# Side-chain swaps in a minibinder for a phage tail assembly chaperone

A helical surface that mixes aromatic and methionine side chains with charged ones poses a chemical problem: a binder must cover the greasy parts without stranding polar groups away from water. Here that surface belongs to the phage tail assembly chaperone protein (TAC) from Lactobacillales, and the binder has 72 residues.

Target sequence: MIEEQLIERLPKEPTVKQVRLALKFGKDFAQMEKMRTNTTDDVQSMDCYLEVIDSTVEFIKVILKLKPKETSELEEWTMERLIGLAFTLFYKLVNPTGVQTESSLEEVEKK

Starting binder: QRMSERLERAARRAKNPLGRRQTRIAARITFVIEEREENGEPLPPNAPIVLLFARMLLFYFYFFMPGADLLQ

Structure prediction before any mutation:
């Protein structure tokens, strides 16, 4: 599987269901980070990490409608590759900063 | 320490297009949010979603920047 081809499965305009799924993923992801920074328990930190993996795979699986073989292949990816894809999907579905163009990005960066 | 400052450091170290540009933008908007919060001013309407994205980015960089010592 190649990331560019997977990303192309998204429609040009996200549905409410897709936005809701993306927001749930982002919320769960951020909650795990918050729990990690608030704990000194190494086992709980590992549980947060494991939950992030499971949530990320589930999000990608649901949003791209992956078949079982595709989901299995996804789990052979590195963490960086996996989370990189998930964040790209999240950004395309939610556009959290509201910035959409190269020139708009450059204007924000100058400030 | 402010999230915006952590994001700015992460953006300087980011290796890929998703990481650097998006992190820098999130850092600047987060800075505005933090300033307004300290001044008791109303937050922008998108503040919750920007803070969400900022925390997502910080967690990502926590696990994928073992080179926080990346050749300082």
């Amino acid at each position: 599987m190649i990331e560019e081809q997977l990303i192309e499965r998204l429609p040009k305009e996200p549905t409410v269901k897709q936005v809701r799924l993306a927001l749930k993923f982002g919320k769960d992801f951020a909650q795990m980070e918050k729990m990690r920074t608030n704990t000194t328990d190494d086992v709980q930190s590992m549980d947060c990490y494991l939950e992030v993996i499971d949530s990320t795979v589930e999000f990608i699986k649901v949003i791209l409608k992956l078949k079982p073989k595709e989901t299995s292949e996804l789990e052979e990816w590195t963490m960086e590759r996996l989370i990189g894809l998930a964040f790209t999907l999240f950004y395309k579905l939610v556009n959290p900063t509201g910035v959409q163009t190269e020139s708009s990005l450059e204007e924000v960066e100058k400030k | 320490q402010r999230m915006s400052e952590r994001l700015e450091r992460a953006a300087r170290r980011a290796k890929n297009p998703l990481g650097r540009r998006q992190t820098r933008i999130a850092a600047r908007i987060t800075f505005v949010i933090e300033e307004r919060e300290e001044n008791g001013e109303p937050l922008p309407p998108n503040a919750p979603i920007v803070l969400l994205f900022a925390r997502m980015l910080l967690f990502y960089f926590y696990f994928f920047m073992p080179g926080a010592d990346l050749l300082q």

All structures and outcomes here are computed, and none is measured in an experiment. Each mutant is built on and compared with the parent, the best design so far.

## I29E and L57I

Can I order I29E with L57I without worrying about losing binding?

Prediction: Yes, binding is expected to improve greatly.

On helix 2, binder I29 rests against target T97, whereas E29 hydrogen-bonds to target Y91, N95 and T101. On helix 3, binder residue 57 touches target F87 either way. The new polar network plausibly helps, but the binder also shifts and neither swap is tested alone. Both carry forward.

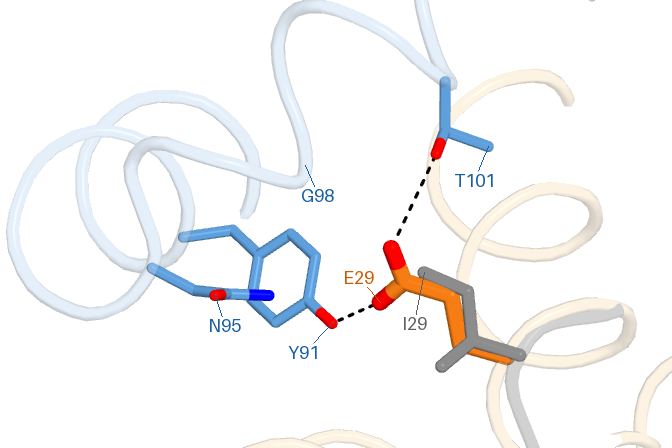
I29E near target Y91, N95 and T101, with the old binder overlaid on the new pose (old side chain gray, new orange, target blue). Each close-up shows one of several predicted models, with close polar atoms joined by dashes; the text goes by what most predictions agree on, which may be fewer bonds.

## R21P and Y60R

Do R21P and Y60R push affinity up or down?

Prediction: Far down.

In the parent, binder R21 forms a salt bridge with target E102, and binder Y60 covers target I83 and F87. The mutant has no reliable placement. Proline may disrupt helix 2, and arginine may suit the nonpolar patch poorly.

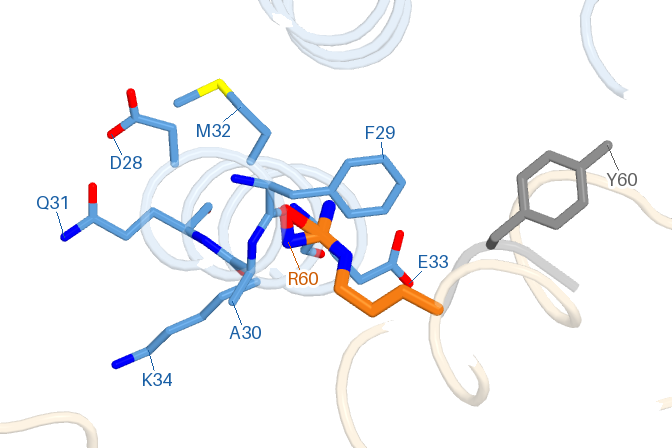
Y60R with target F29, M32 and E33.

## R24N and E29R

Would R24N with E29R make the binder better?

Prediction: Probably not; it looks worse.

Binder residue 24 goes from no stable contact to grazing target E109. Binder R29 trades glutamate's hydrogen bonds for one to the backbone of target T97. The binder shifts, and its K15 and N16 release target E80. Losing the glutamate network is a likely cause.

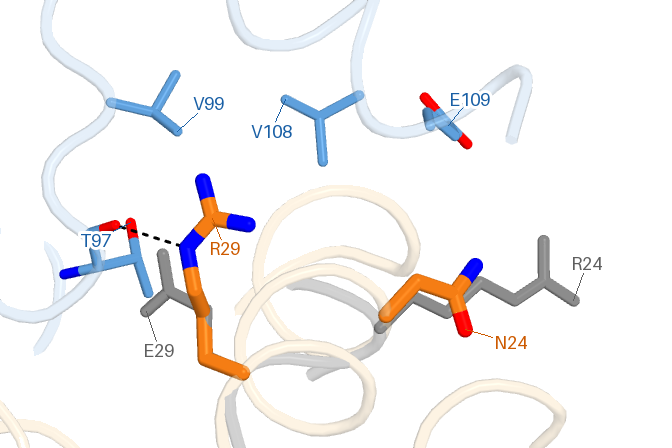
E29R and R24N near target T97 and E109, with the old binder overlaid on the new pose.

## M56Y

Is the M56Y mutant worse at binding than the parent?

Prediction: Yes, it is far worse.

Binder M56, on helix 3, nestles among target F25, G26, F29, F87 and F90. With tyrosine, no convincing complex emerges. This pocket probably accepts a flexible, nonpolar chain more readily than a rigid ring bearing a hydroxyl.

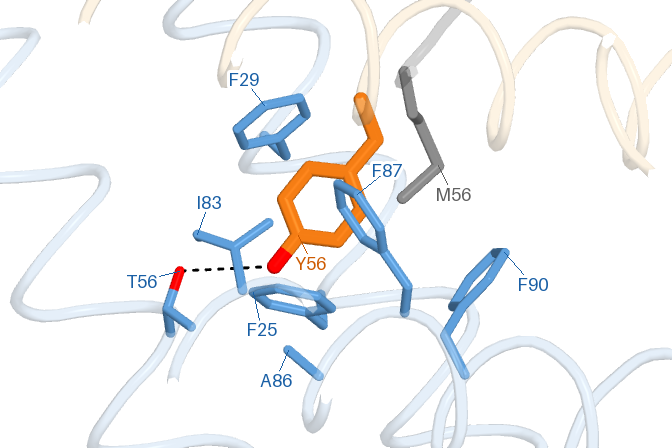
M56Y with target F25, F29, F87 and F90.

## I25T and I49Y

Can I safely order I25T with I49Y?

Prediction: No, modelled binding drops sharply.

Binder I25 lies against target E102, and binder I49 against target V94. The mutant cannot be placed with confidence. Threonine offers less nonpolar surface and tyrosine needs more room, so either could be responsible.

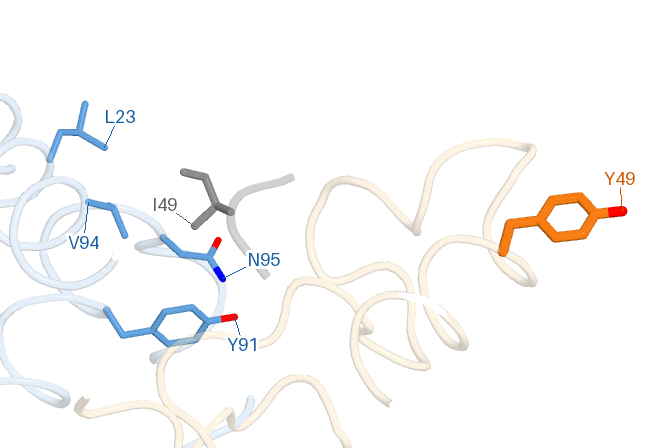
I49Y overlaid on the parent's pose, near target L23 and V94.

## R28A and R55L

Which way do R28A and R55L move affinity?

Prediction: Down, by a wide margin.

Binder R28 only brushes target L105, while binder R55 forms a salt bridge with target E33. The mutant's position is uncertain, but leucine cannot supply that charge pairing, which may explain the loss.

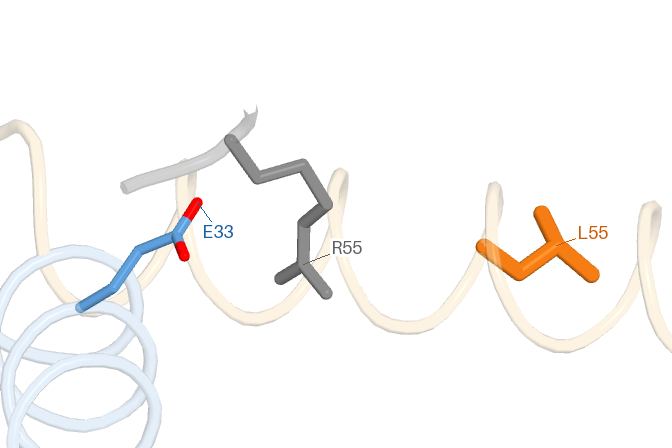
R55L overlaid on the parent's pose, beside target E33.

## R55T and Y60L

Would R55T with Y60L improve the binder?

Prediction: Probably not; it looks much worse.

The swaps remove the charge facing target E33 and the ring covering target I83 and F87, leaving no dependable pose. Both binder positions have been changed only in pairs, so blame cannot be divided.

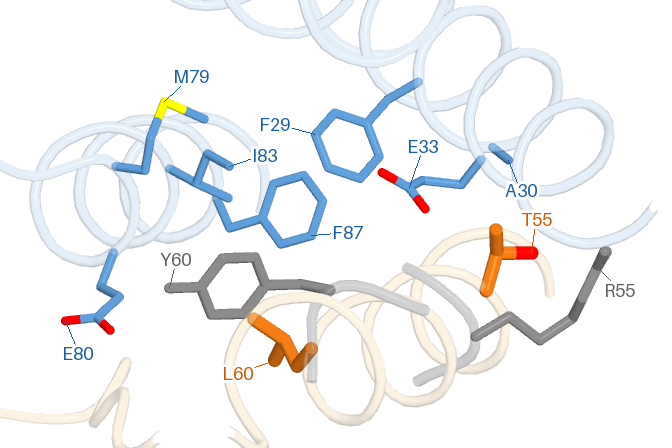
Y60L and R55T with target E33, I83 and F87.

## L18V and G19L

Does the mutant with L18V and G19L bind worse than the parent?

Prediction: No, it is better.

Early in helix 2, binder V18 keeps leucine's contacts with target E3 and G84 but gives up I7 and T88. Binder G19 hardly reaches target G84, whereas L19 sits against both E80 and G84. Leucine may fill a gap and steady the helix better than glycine. Both swaps carry forward.

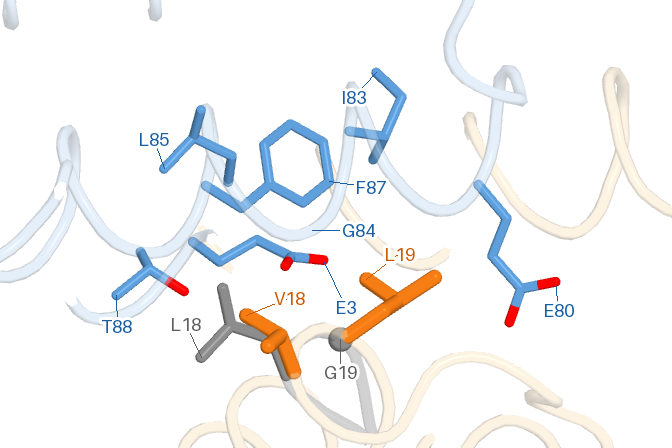
L18V and G19L with target E3, E80 and G84.

## F59L

Can I order F59L without sacrificing binding?

Prediction: Yes, binding is expected to improve.

On helix 3, binder F59 contacts target F29, M32, E33 and R36, while L59 meets A30 and E33. Nearby, binder L52, Y60 and Y62 gain contacts with target F90, F29 and R36, respectively. The smaller side chain may let its neighbours settle closer. F59L carries forward.

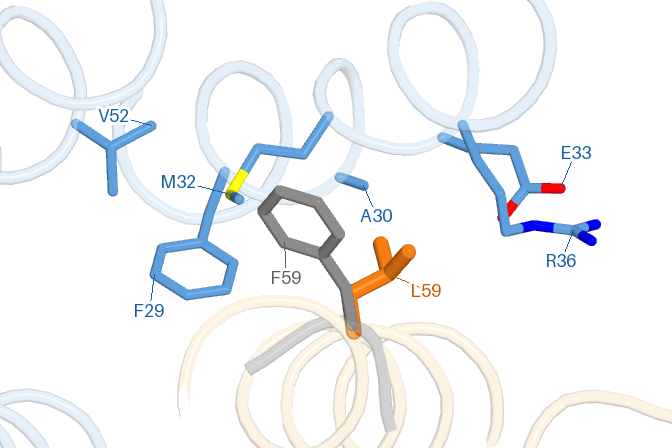
F59L with target F29, A30, E33 and R36.

## L19E

Does L19E raise or lower affinity?

Prediction: It lowers it greatly.

Binder L19 leans on target E80 and G84, and the mutant finds no trustworthy pose. Placing a carboxylate beside target E80 probably brings repulsion as well as a loss of nonpolar packing.

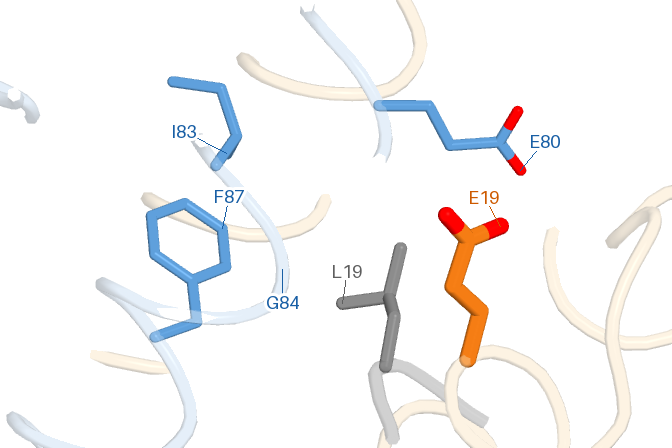
L19E with target E80 and G84.

## R21A

Would R21A make a better binder?

Prediction: Probably not; it looks unchanged.

Binder R21 hydrogen-bonds to the backbone of target E102, touches L105 and forms a salt bridge with E109. Alanine keeps none of these, so the contacts do not explain the tie. Arginine's gains may be offset by the cost of ordering it and shedding water.

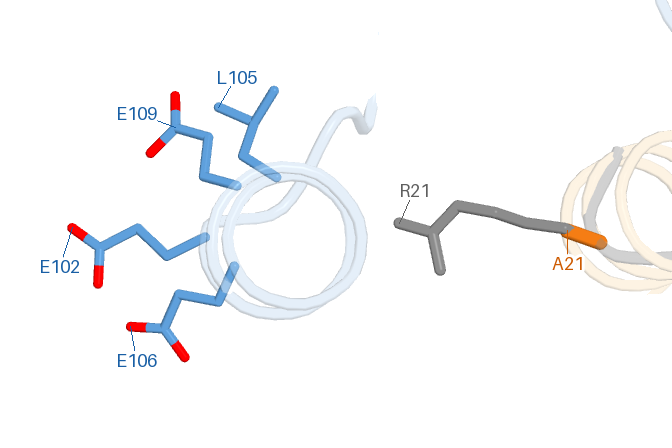
R21A with target E102, L105 and E109.

## R28A and F53H

Is the mutant with R28A and F53H a weaker binder than the parent?

Prediction: No, it is about equivalent.

Binder A28 retains only a trace of arginine's contact with target L105. Binder H53 keeps target F90 and Y91 but loses F87, while binder Q22 gains a hydrogen bond to target T88. Histidine's compact ring seems an adequate stand-in. The parent stays.

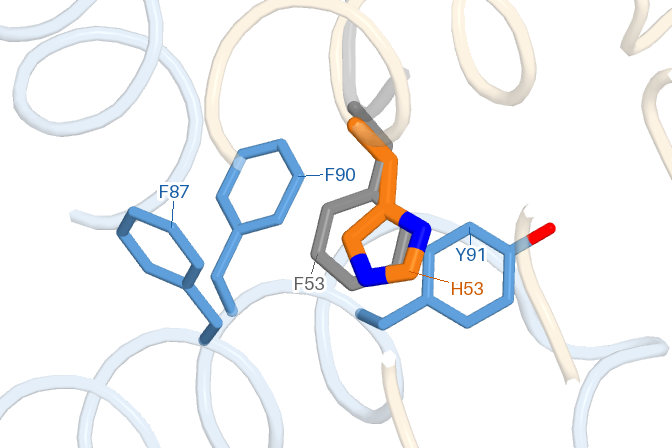
F53H with target F87, F90 and Y91.

## L19S

Can I order L19S and count on keeping binding?

Prediction: No, binding likely drops.

Binder S19 hydrogen-bonds to target E80 but loses leucine's contact with G84. Since glutamate also trails leucine, nonpolar bulk appears more useful here than a polar group.

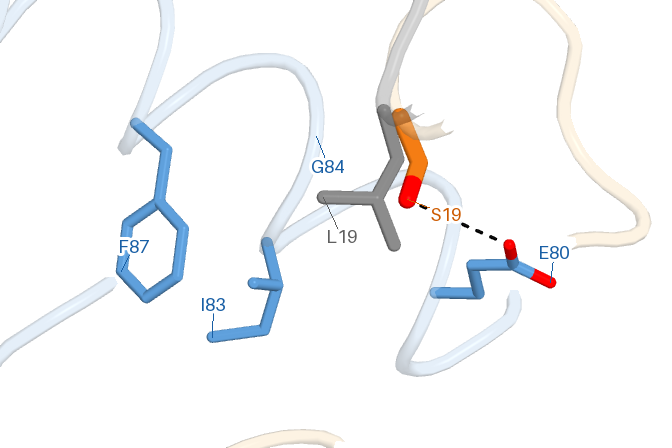
L19S with target E80 and G84.

## N16S and F53W

Do N16S and F53W send affinity up or down?

Prediction: Down.

Binder loop residue 16 keeps its backbone hydrogen bond to target E80. Binder W53 holds target F90 and Y91 and loses F87, as the tolerated histidine does. However, binder I25 and E29 also stop packing against target Y91, suggesting that the larger ring crowds them.

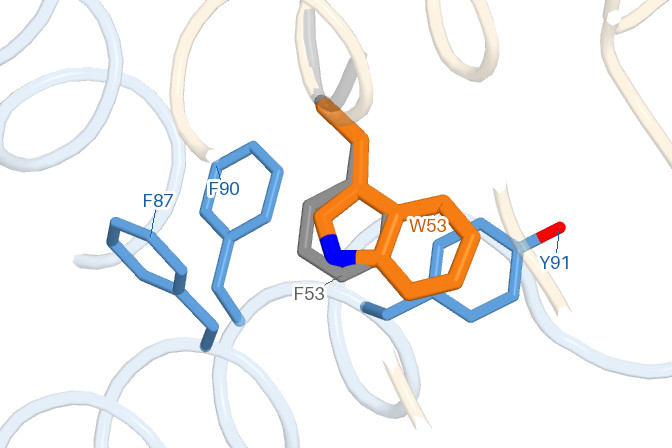
F53W with target F87, F90 and Y91.

## K15S and V18L

Is binding worse with K15S and V18L than in the parent?

Prediction: No, it is much the same.

Binder S15 keeps the backbone hydrogen bond to target E80 and adds one from its side chain. Binder L18 regains target I7, but binder L19 loses target G84, among other losses. These changes may cancel, and neither swap is kept.

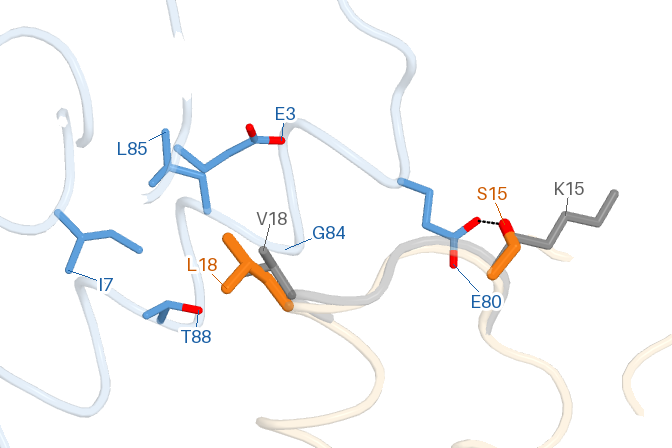
V18L and K15S with target E3, I7, E80 and G84.

## V18L and E37L

Would V18L with E37L make the binder better?

Prediction: Probably not; it looks level with the parent.

Binder L18 again reaches target I7, and binder residue 37 has no lasting target contact in either form. Neither swap is kept. This repeated tie suggests that G19L, more than L18V, supplies their earlier joint gain.

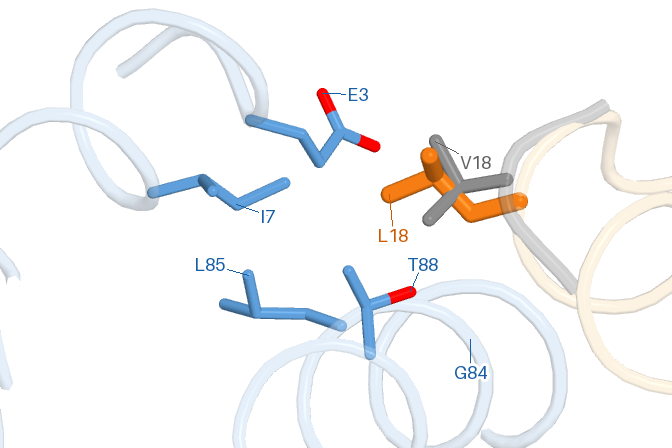
V18L with target E3, I7 and G84.

## Q22Y and I49Y

Can I order Q22Y with I49Y without risking binding?

Prediction: No, binding is expected to fall.

Binder Y22 keeps target T88 and adds Y91, while binder Y49 keeps target V94 and adds L23. The added contacts leave the decline unexplained. Both mutants containing I49Y fare poorly, though neither isolates it.

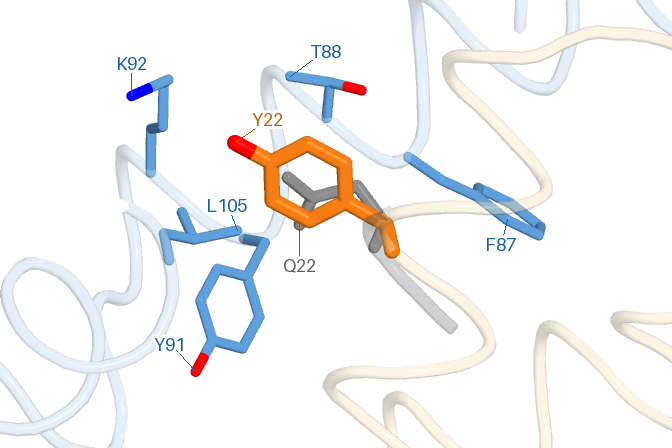
Q22Y with target T88 and Y91.

## What this target wants from a binder

The best design is the F59L mutant, which also carries L18V, G19L, I29E and L57I. It is predicted to bind far better than the start.

Final binder: QRMSERLERAARRAKNPVLRRQTRIAARETFVIEEREENGEPLPPNAPIVLLFARMILLYFYFFMPGADLLQ

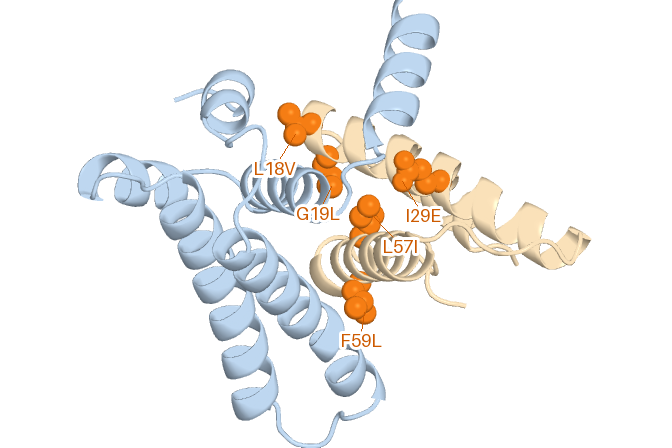
The final complex, with the target pale blue, the binder pale orange and side chains that differ from the start as orange spheres.

The predictions favor a largely nonpolar face on binder helix 3: flexible M56 in the phenylalanine-rich pocket, a compact ring at 53, and leucine over phenylalanine at 59. Binder I57, Y60, F63 and F64 extend that face, although their individual contributions are untested.

On helix 2, they favor leucine at 19, beside target E80 and G84, and probably glutamate at 29, hydrogen-bonding to target Y91, N95 and T101. Binder positions 15, 18, 21, 28 and 37 appear to tolerate some change.

In the binder, the predictions argue against tyrosine at 56 and glutamate or serine at 19. Paired swaps warn less firmly against proline at 21, arginine at 29, tyrosine at 49, tryptophan at 53, and replacing Y60 or R55, although R55 makes no steady contact in the final complex.